# Mutating a nanobody against a Flavobacteriales TerB family protein

Target, a TerB family tellurite resistance protein from Flavobacteriales: MSIASYFESGETRQDKGHVKNLVLLAQADGHVSDEELVLIHRIGRHVGLTYSQIGEIIDDPHGYPVIPPVSKLERIEHMAHMADIIQADGVVDQKEMDLLGVFAIQIGFEDVADAHVEEILAMLKEDMDYEDIAEKLAKV

Starting nanobody (VHH), numbered sequentially along the chain: QVQLVESGGGLVQAEGSLRLSCLVSGDISNIIFMGWYRQAPGKQREFVARILSGNTKNYADSVRGRFTISKDNSKKTLYLQMGSLQPEDTAVYYCRLPAKGDYWGQGTQVTVSS

Predicted starting complex, target first:
């Protein structure tokens, strides 16, 4: 209970680093939209973080190191989350795309081309969910 | 459920000031942020200001430096201090609280006369 909250799991630390990257992407042009804030919370809740944990990261996205996901499936799913953030307000700009490329390397892709960004954006426009996107592209 | 009730609107002359209040009732766990929005006649509703759970504040460019958002957690109240008001600020102002649900107040009219 209270003692268990003292020790944070490796999965929780990985999730926090991922949500931190979502926050940095949303902030890339100096403004965060309502849509981006809601989507960050939806993704953070889906991966198992509490509203309080997500809120702390949004308020100060520093001190959350990235822990690269072990599997290709997880890496692609994280790319899908990040791509959805940058398209959330209907406009994808080059600053967000450049930062997305940096994060692709950070989470374990050897080359940005291996992260399937354009394919992911197309699948998101077709309303494919994140798991289906990841499963489809991990087979490639 | 959550209810939001705005108050403090009214008629004010240009360069004047108003303070809007938004009383929050119900279960306020799982808050994403609290914010103020406005809708002028014939226009879409637009963002004015928001305050995040850790007190980070964001403002629309049109109000930055003139408006201040704040909250009082003990009173469950969100505030918007509006200064240097101009006729362009005339609108219905809405309080919003996105959480598990997306809650809006009924709105309060602000009219700025020249």
């Amino acid at each position: 209970m209270s003692i268990a909250s003292y020790f944070e799991s490796g999965e929780t630390r990985q999730d926090k680093g991922h949500v931190k990257n979502l926050v940095l992407l949303a902030q890339a042009d100096g403004h965060v939209s309502d849509e981006e804030l809601v989507l960050i919370h939806r993704i953070g809740r889906h991966v198992g973080l509490t509203y309080s944990q997500i809120g702390e990261i949004i308020d100060d996205p520093h001190g959350y190191p990235v822990i690269p996901p072990v599997s290709k499936l997880e890496r692609i799913e994280h790319m899908a989350h990040m791509a959805d953030i940058i398209q959330a307000d209907g406009v994808v700009d080059q600053k967000e795309m450049d930062l997305l490329g940096v994060f692709a390397i950070q989470i374990g892709f050897e080359d940005v081309a291996d992260a399937h960004v354009e394919e992911i954006l197309a699948m998101l426009k077709e309303d494919m969910d994140y798991e289906d996107i990841a499963e489809k592209l991990a087979k490639v | 459920q959550v209810q939001l009730v705005e108050s403090g609107g009214g008629l004010v002359q240009a360069e004047g000031s108003l303070r809007l209040s938004c009383l929050v009732s119900g279960d306020i766990s799982n808050i994403i942020f609290m914010g103020w929005y406005r809708q002028a006649p014939g226009k879409q509703r637009e963002f004015v200001a928001r305050i995040l759970s850790g007190n980070t504040k964001n403002y629309a460019d049109s109000v930055r430096g003139r408006f201040t958002i704040s909250k009082d957690n003990s009173k469950k109240t969100l505030y918007l201090q509006m200064g240097s008001l101009q006729p362009e600020d005339t609108a219905v102002y809405y309080c919003r609280l996105p959480a598990k649900g997306d809650y809006w107040g009924q709105g309060t009219q602000v009219t700025v006369s020249s």

All structures and binding outcomes here are computer predictions, and none was measured.

## Step 1: Pro98Arg

Pro98, in the nanobody's CDR3, only grazed the target's Val38. Replacing it with arginine was predicted to be helpful, and this design became the reference.

Arg98 lay against Val38, so its long aliphatic stem probably supplied packing that proline could not, despite bringing a positive charge near the target's Arg42. In CDR2, Thr56 gained backbone and side-chain hydrogen bonds to the target's Asp59, while Gly54 lost its backbone bond to that residue.

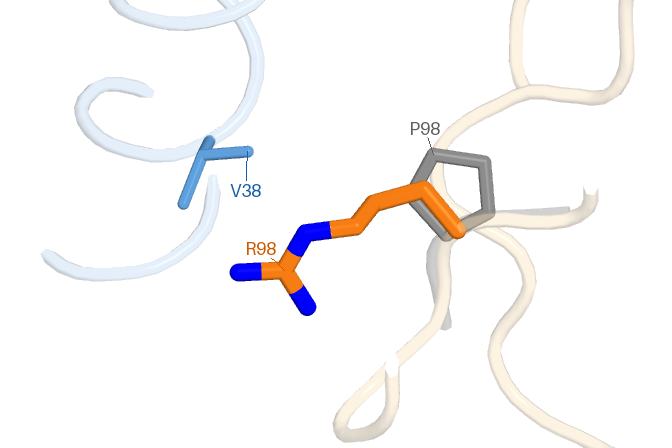
Pro98Arg beside the target's Val38, with the old side chain in gray, the new one in orange and target residues in blue. The close-ups each come from a single predicted structure, whose polar contacts are dashed; the text counts only contacts that most of the models share.

## Step 2: Ile31Phe

Ile31 in CDR1 had marginal contact with the target's Tyr51. The calculation favored phenylalanine, which was carried into the reference. The new ring touched Tyr51 just as lightly, so the contacts do not explain the gain.

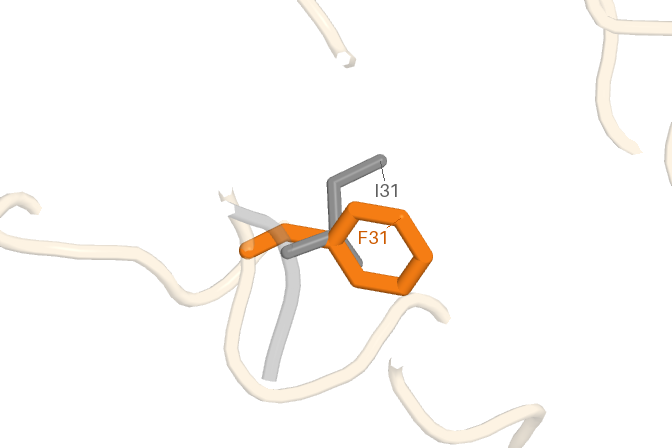
Ile31Phe, with no target residue close enough to be drawn.

## Step 3: Gly54Leu

Gly54 in CDR2 brushed the target's Gly55 and Asp59. Leucine here was predicted to be harmful and was dropped.

It rested against the target's Gly55, Glu56 and Asp59, but the nanobody's Asn55 and Thr56 lost their backbone hydrogen bonds to Asp59. The loop may need glycine's small size or flexibility to present its backbone to that carboxylate.

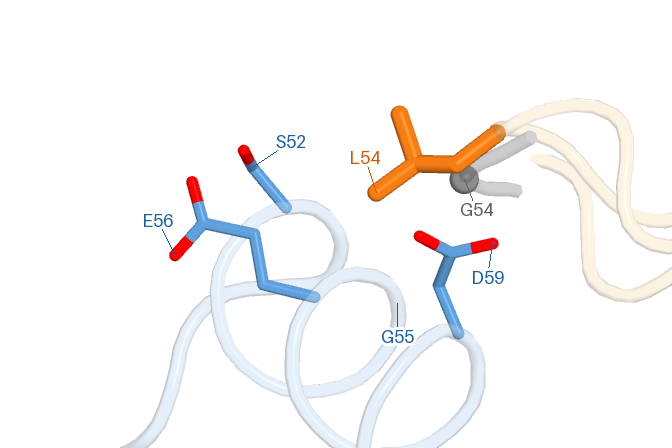
Gly54Leu with the target's Ser52, Gly55, Glu56 and Asp59.

## Step 4: Leu52Asp

Leu52 in CDR2 sat against the target's Leu37. Aspartate was disfavored by the calculation, so leucine stayed.

Asp52 still touched Leu37, and the neighboring Ser53 gained a hydrogen bond to the target's His41. However, Asn55 and Thr56 no longer hydrogen-bonded to the target's Asp59. A charged group probably suited this hydrophobic spot poorly and unsettled the loop.

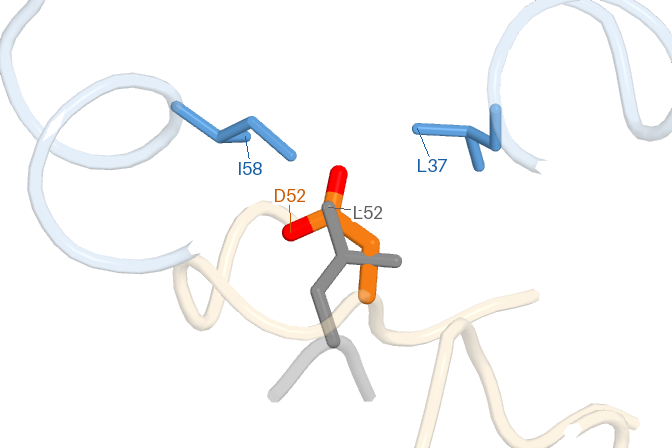
Leu52Asp with the target's Leu37 and Ile58.

## Step 5: Asn30Gln

Asn30 in CDR1 leaned on the target's Tyr51. Lengthening it to glutamine was predicted to be harmless but brought no gain, and the reference was unchanged. Gln30 made the same contact, which suggests that the exact reach of the amide mattered little.

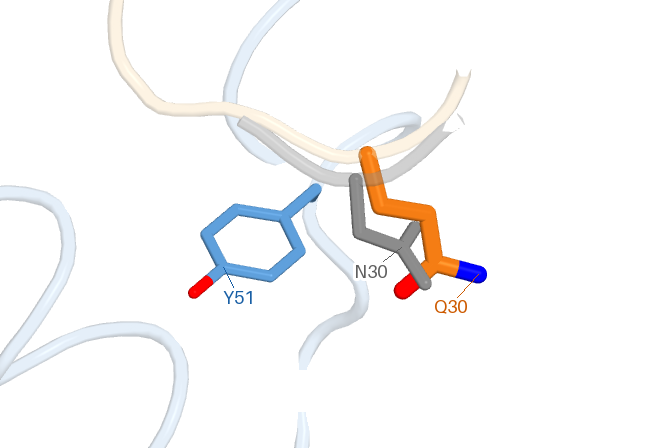
Asn30Gln next to the target's Tyr51.

## Step 6: Lys100Asp

Lys100 in CDR3 just reached the target's Tyr51. The calculation favored aspartate, and the mutation joined Pro98Arg/Ile31Phe in the reference.

Asp100 formed a hydrogen bond to Tyr51. A carboxylate is a good acceptor for a tyrosine hydroxyl, and trading a loose lysine contact for this defined one is the likely source of the gain.

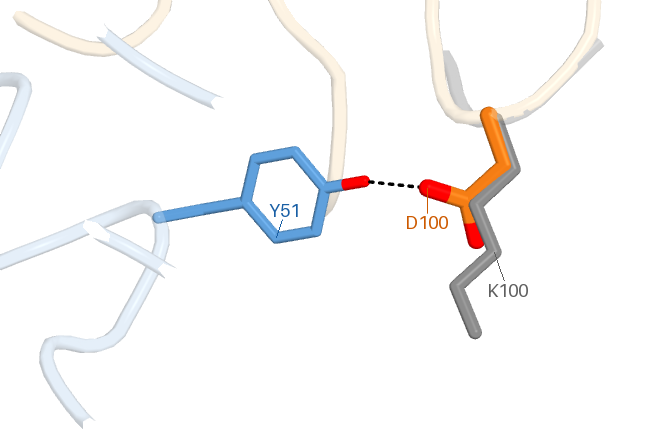
Lys100Asp next to the target's Tyr51.

## Step 7: Ser53Leu

Ser53 in CDR2 made faint contact with the target's His41, Tyr51 and Gly55. The calculation was indifferent to leucine, so serine was retained.

Leu53 settled against Tyr51, while the nanobody's Asn55 lost its backbone hydrogen bond to the target's Asp59. These changes may have offset each other, or neither may have counted for much.

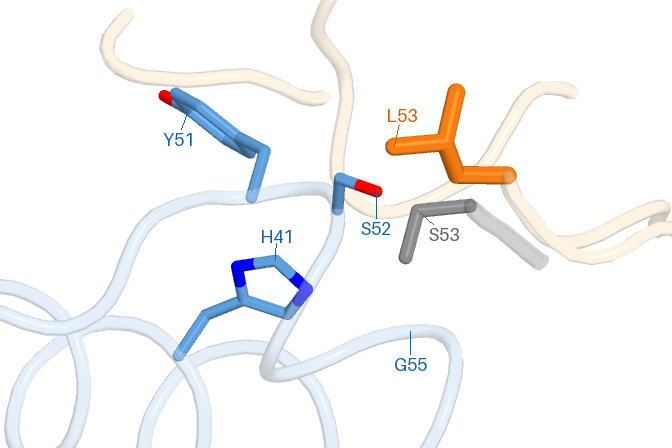
Ser53Leu among the target's His41, Tyr51, Ser52 and Gly55.

## Step 8: Arg50Lys

Arg50 in CDR2 formed a salt bridge with the target's Asp34, hydrogen-bonded to the backbone of Val32 and lay along Leu37. Swapping it for lysine was predicted to be harmful, and the reference kept arginine.

Lys50 preserved the salt bridge but lost the Val32 and Leu37 contacts, although the nanobody's Ser53 moved against the target's His41. Charge alone was apparently insufficient. Arginine's broad guanidinium can donate hydrogen bonds in several directions while also offering a flat packing surface.

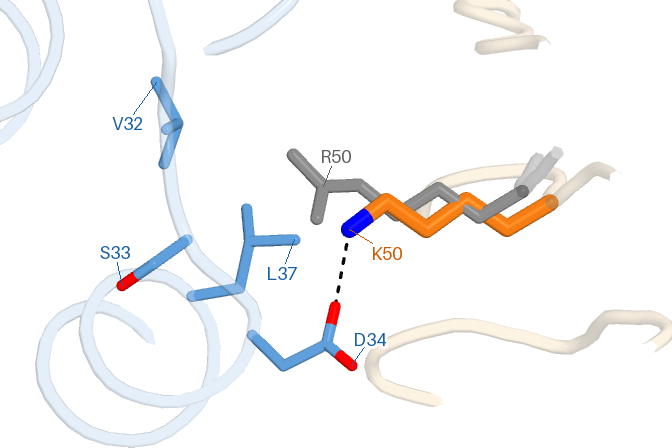
Arg50Lys with the target's Val32, Ser33, Asp34 and Leu37.

## Step 9: Gly101Asp

Gly101 in CDR3 had no persistent contact with the target. Aspartate was predicted to be harmless, with no benefit, and was not adopted. It did not engage the target either, which probably explains the flat result.

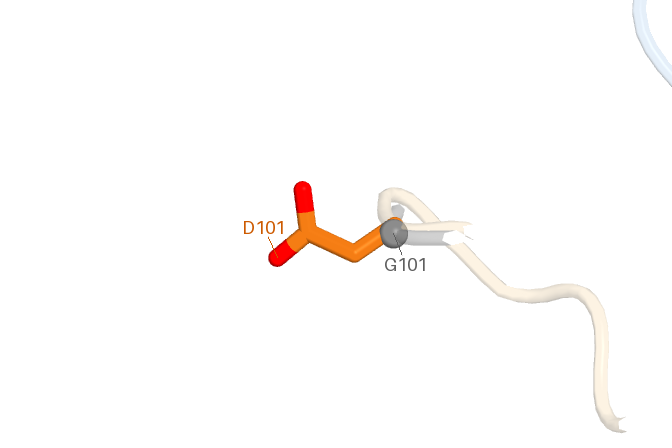
Gly101Asp, with no target residue near enough to be shown.

## Step 10: Arg50Tyr

The nanobody's Arg50, in contact with the target's Val32, Asp34 and Leu37, was next changed to tyrosine. This was strongly disfavored by the calculation and was discarded.

Tyr50 kept the Val32 backbone bond and the Leu37 contact but could not form the salt bridge with Asp34. In the same loop, Leu52 picked up the target's Ile58, and Asn55 lost its backbone bond to Asp59. Lysine and tyrosine each preserved part of arginine's role, and the larger penalty here suggests that the charge was the more important part.

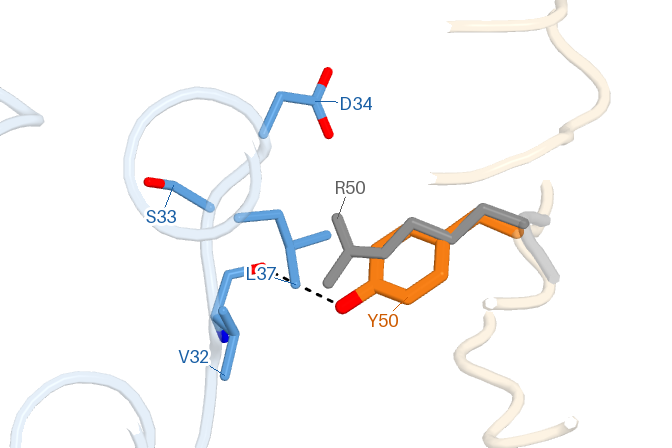
Arg50Tyr with the target's Val32, Ser33, Asp34 and Leu37.

## Step 11: Arg96Asn

Arg96 in CDR3 also formed a salt bridge with the target's Asp34. The calculation disfavored asparagine, leaving the reference as it was. Asn96 made no lasting contact with the target, presumably because it was too short to reach Asp34 and had no charge to attract it.

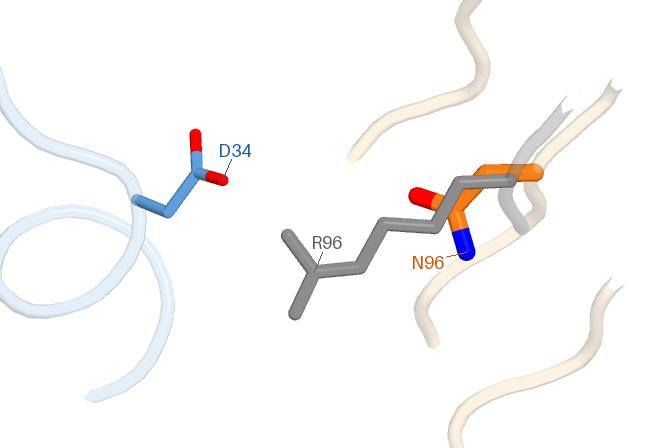
Arg96Asn with the target's Asp34.

## Step 12: Asn30Asp

The nanobody's Asn30, resting on the target's Tyr51, was replaced with aspartate. The mutation was predicted to be neutral and was not carried forward. Asp30 held the same contact, so this position seemed to tolerate a negative charge as readily as a longer amide.

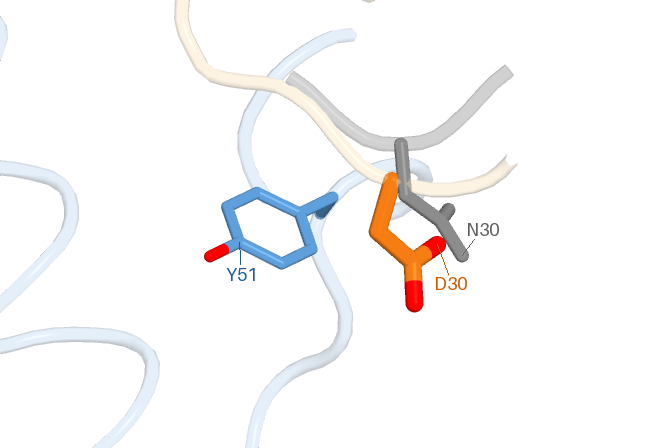
Asn30Asp next to the target's Tyr51.

## Step 13: Leu52Arg

Leu52, the CDR2 residue against the target's Leu37, was mutated to arginine. The change was predicted to be very harmful, and leucine remained.

Arg52 still touched Leu37 and even formed a salt bridge with the target's Asp59, but the backbone bonds from Asn55 and Thr56 to Asp59 disappeared. Both charges tried at position 52 disrupted those bonds, suggesting that leucine helped seat the loop. The new salt bridge did not make up for what was lost.

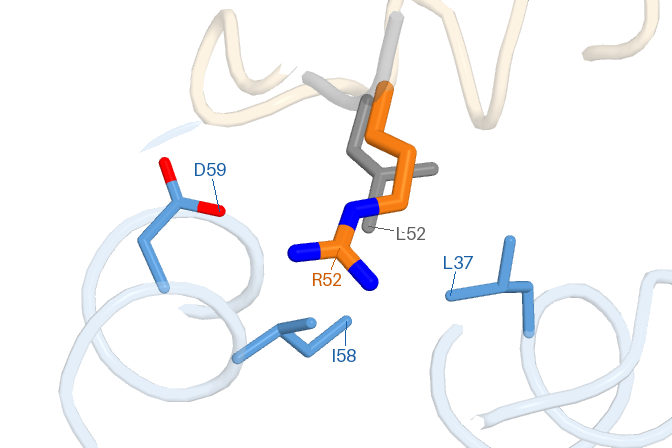
Leu52Arg with the target's Leu37, Ile58 and Asp59.

## Step 14: Thr56Ala

Thr56 in CDR2 hydrogen-bonded to the target's Asp59 through its backbone and its side chain. Alanine was disfavored by the calculation and was set aside.

Ala56 only skimmed Asp59, and the neighboring Asn55 lost its backbone bond too. The threonine hydroxyl probably helped hold this stretch of backbone against the carboxylate.

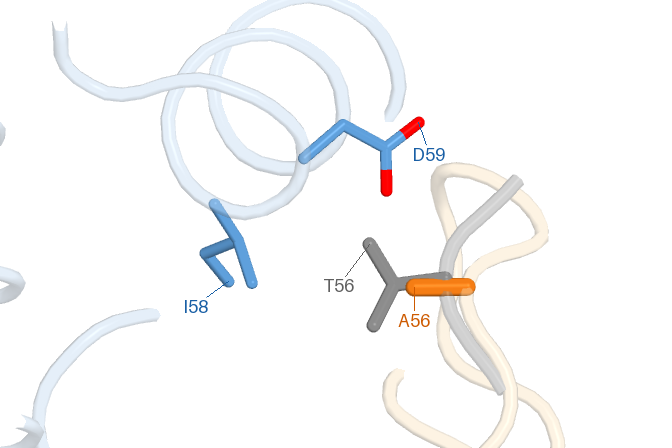
Thr56Ala with the target's Ile58 and Asp59.

## Step 15: Arg96His

The nanobody's Arg96, paired with the target's Asp34, was changed to histidine. The calculation heavily disfavored this mutation, so arginine stayed.

His96 had no stable contact with the target, and the nanobody's Arg50 came away from the target's Leu37. Like asparagine, histidine is shorter than arginine and mostly uncharged at neutral pH. The disturbance of Arg50 may explain why it fared worse.

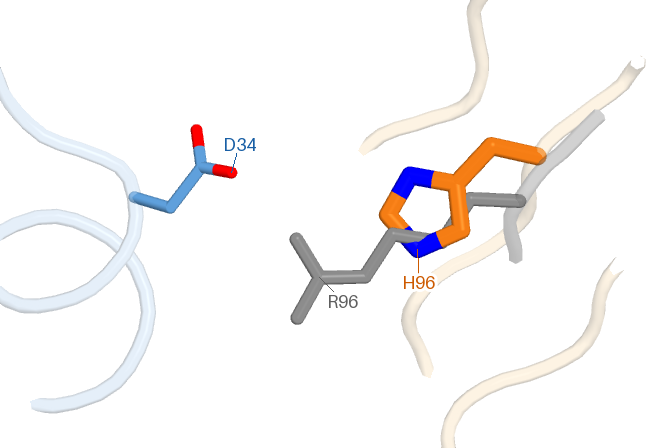
Arg96His with the target's Asp34.

## Step 16: Thr56Val

The nanobody's Thr56, hydrogen-bonded to the target's Asp59, was replaced with valine, which has a methyl in place of the hydroxyl. This was predicted to be very harmful and was not kept.

Val56 pressed against Asp59 without hydrogen-bonding, and Asn55 again lost its backbone bond. Together with the alanine result, this points to the hydroxyl as the useful feature. Valine may have cost more because it crowded a carboxylate with nonpolar bulk.

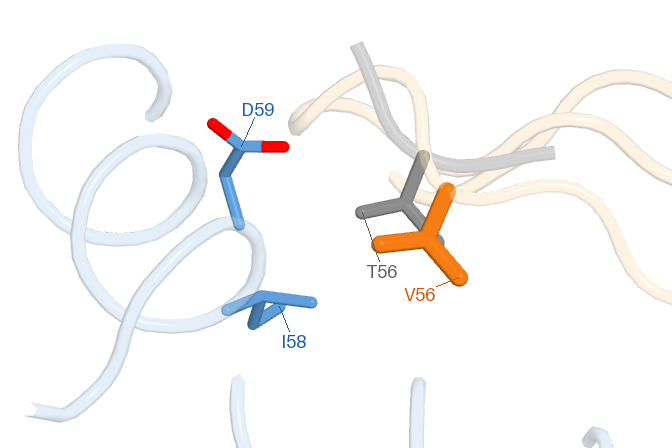
Thr56Val with the target's Ile58 and Asp59.

## Step 17: Arg98Gly

Arg98 in CDR3 lay against the target's Val38, close to Arg42. Glycine was strongly disfavored by the calculation, and the reference stood.

Gly98 lost touch with the target. The nanobody's Phe33 also slipped off the target's Leu37, and Asn55 lost its backbone bond to Asp59. As with proline, glycine could not cover Val38, and that packing seemed to be worth more than relief from any repulsion by Arg42.

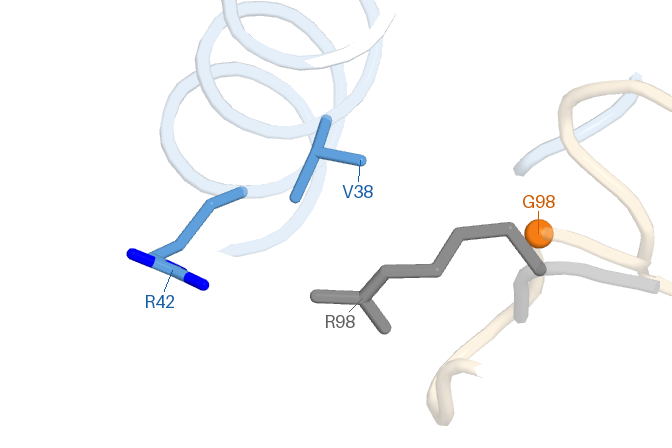
Arg98Gly with the target's Val38 and Arg42.

## Step 18: Ser53Asn

The nanobody's Ser53, lightly touching the target's His41, Tyr51 and Gly55, was mutated to asparagine. The calculation neither favored nor disfavored it, so serine remained. Asn53 rested on Tyr51 much as leucine had, suggesting that extra contact from this position added little, whether polar or nonpolar.

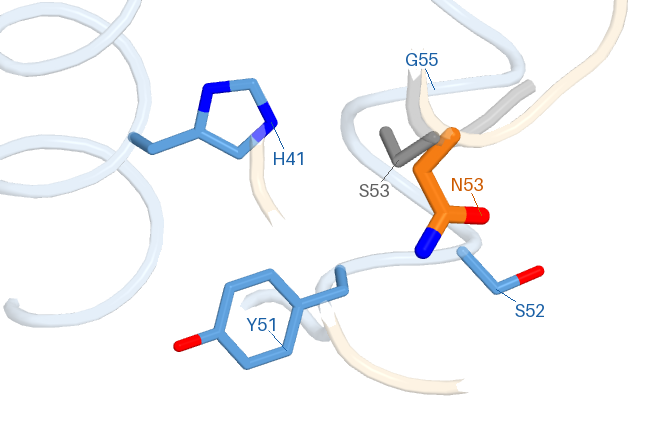
Ser53Asn among the target's His41, Tyr51, Ser52 and Gly55.

## The resulting design

The best design was Ile31Phe/Pro98Arg/Lys100Asp. It was predicted to bind far better than the starting nanobody, and its interface was modelled with confidence.

Final sequence: QVQLVESGGGLVQAEGSLRLSCLVSGDISNFIFMGWYRQAPGKQREFVARILSGNTKNYADSVRGRFTISKDNSKKTLYLQMGSLQPEDTAVYYCRLRADGDYWGQGTQVTVSS

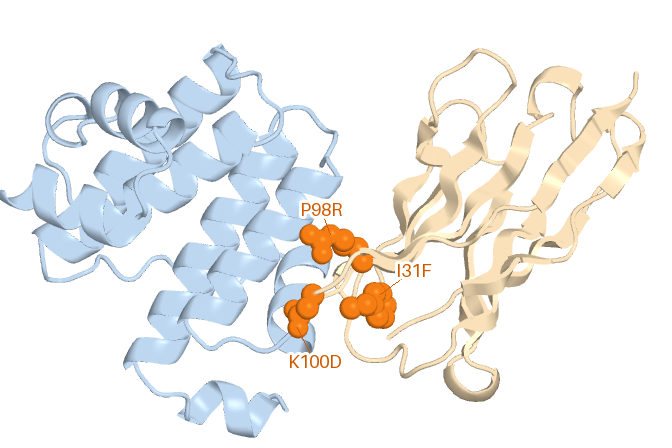
The whole final complex, with the target in pale blue, the nanobody in pale orange and the side chains that differ from the start as orange spheres.

## What this target wants from a binder

The predictions favored arginine at nanobody positions 50 and 96, each forming a salt bridge with the target's Asp34. Arg50 also engaged the Val32 backbone and Leu37, which lysine failed to do. The framework's Tyr37 hydrogen-bonded to Asp34 as well, though it was never varied.

On the helical surface around the target's Leu37 and Val38, the calculation favored side chains with nonpolar bulk, namely Leu52 and the long stem of Arg98. The nanobody's Ile32 and Phe33 also covered this patch but were not tested.

The target's Asp59 was best met by the backbone of nanobody residues 55 and 56 plus the Thr56 hydroxyl, with glycine preferred over leucine at 54. The target's Tyr51 suited a hydrogen-bond acceptor such as Asp100. Phenylalanine was favored at nanobody position 31 for no visible reason, while positions 30, 53 and 101 tolerated the mutations tried.

The predictions argued against removing the positive charge at 50 or 96, putting a charge at 52, losing the hydroxyl at 56 or stripping the side chain from 98. New contacts from CDR2 did not pay off when they came at the expense of its hydrogen bonds to Asp59.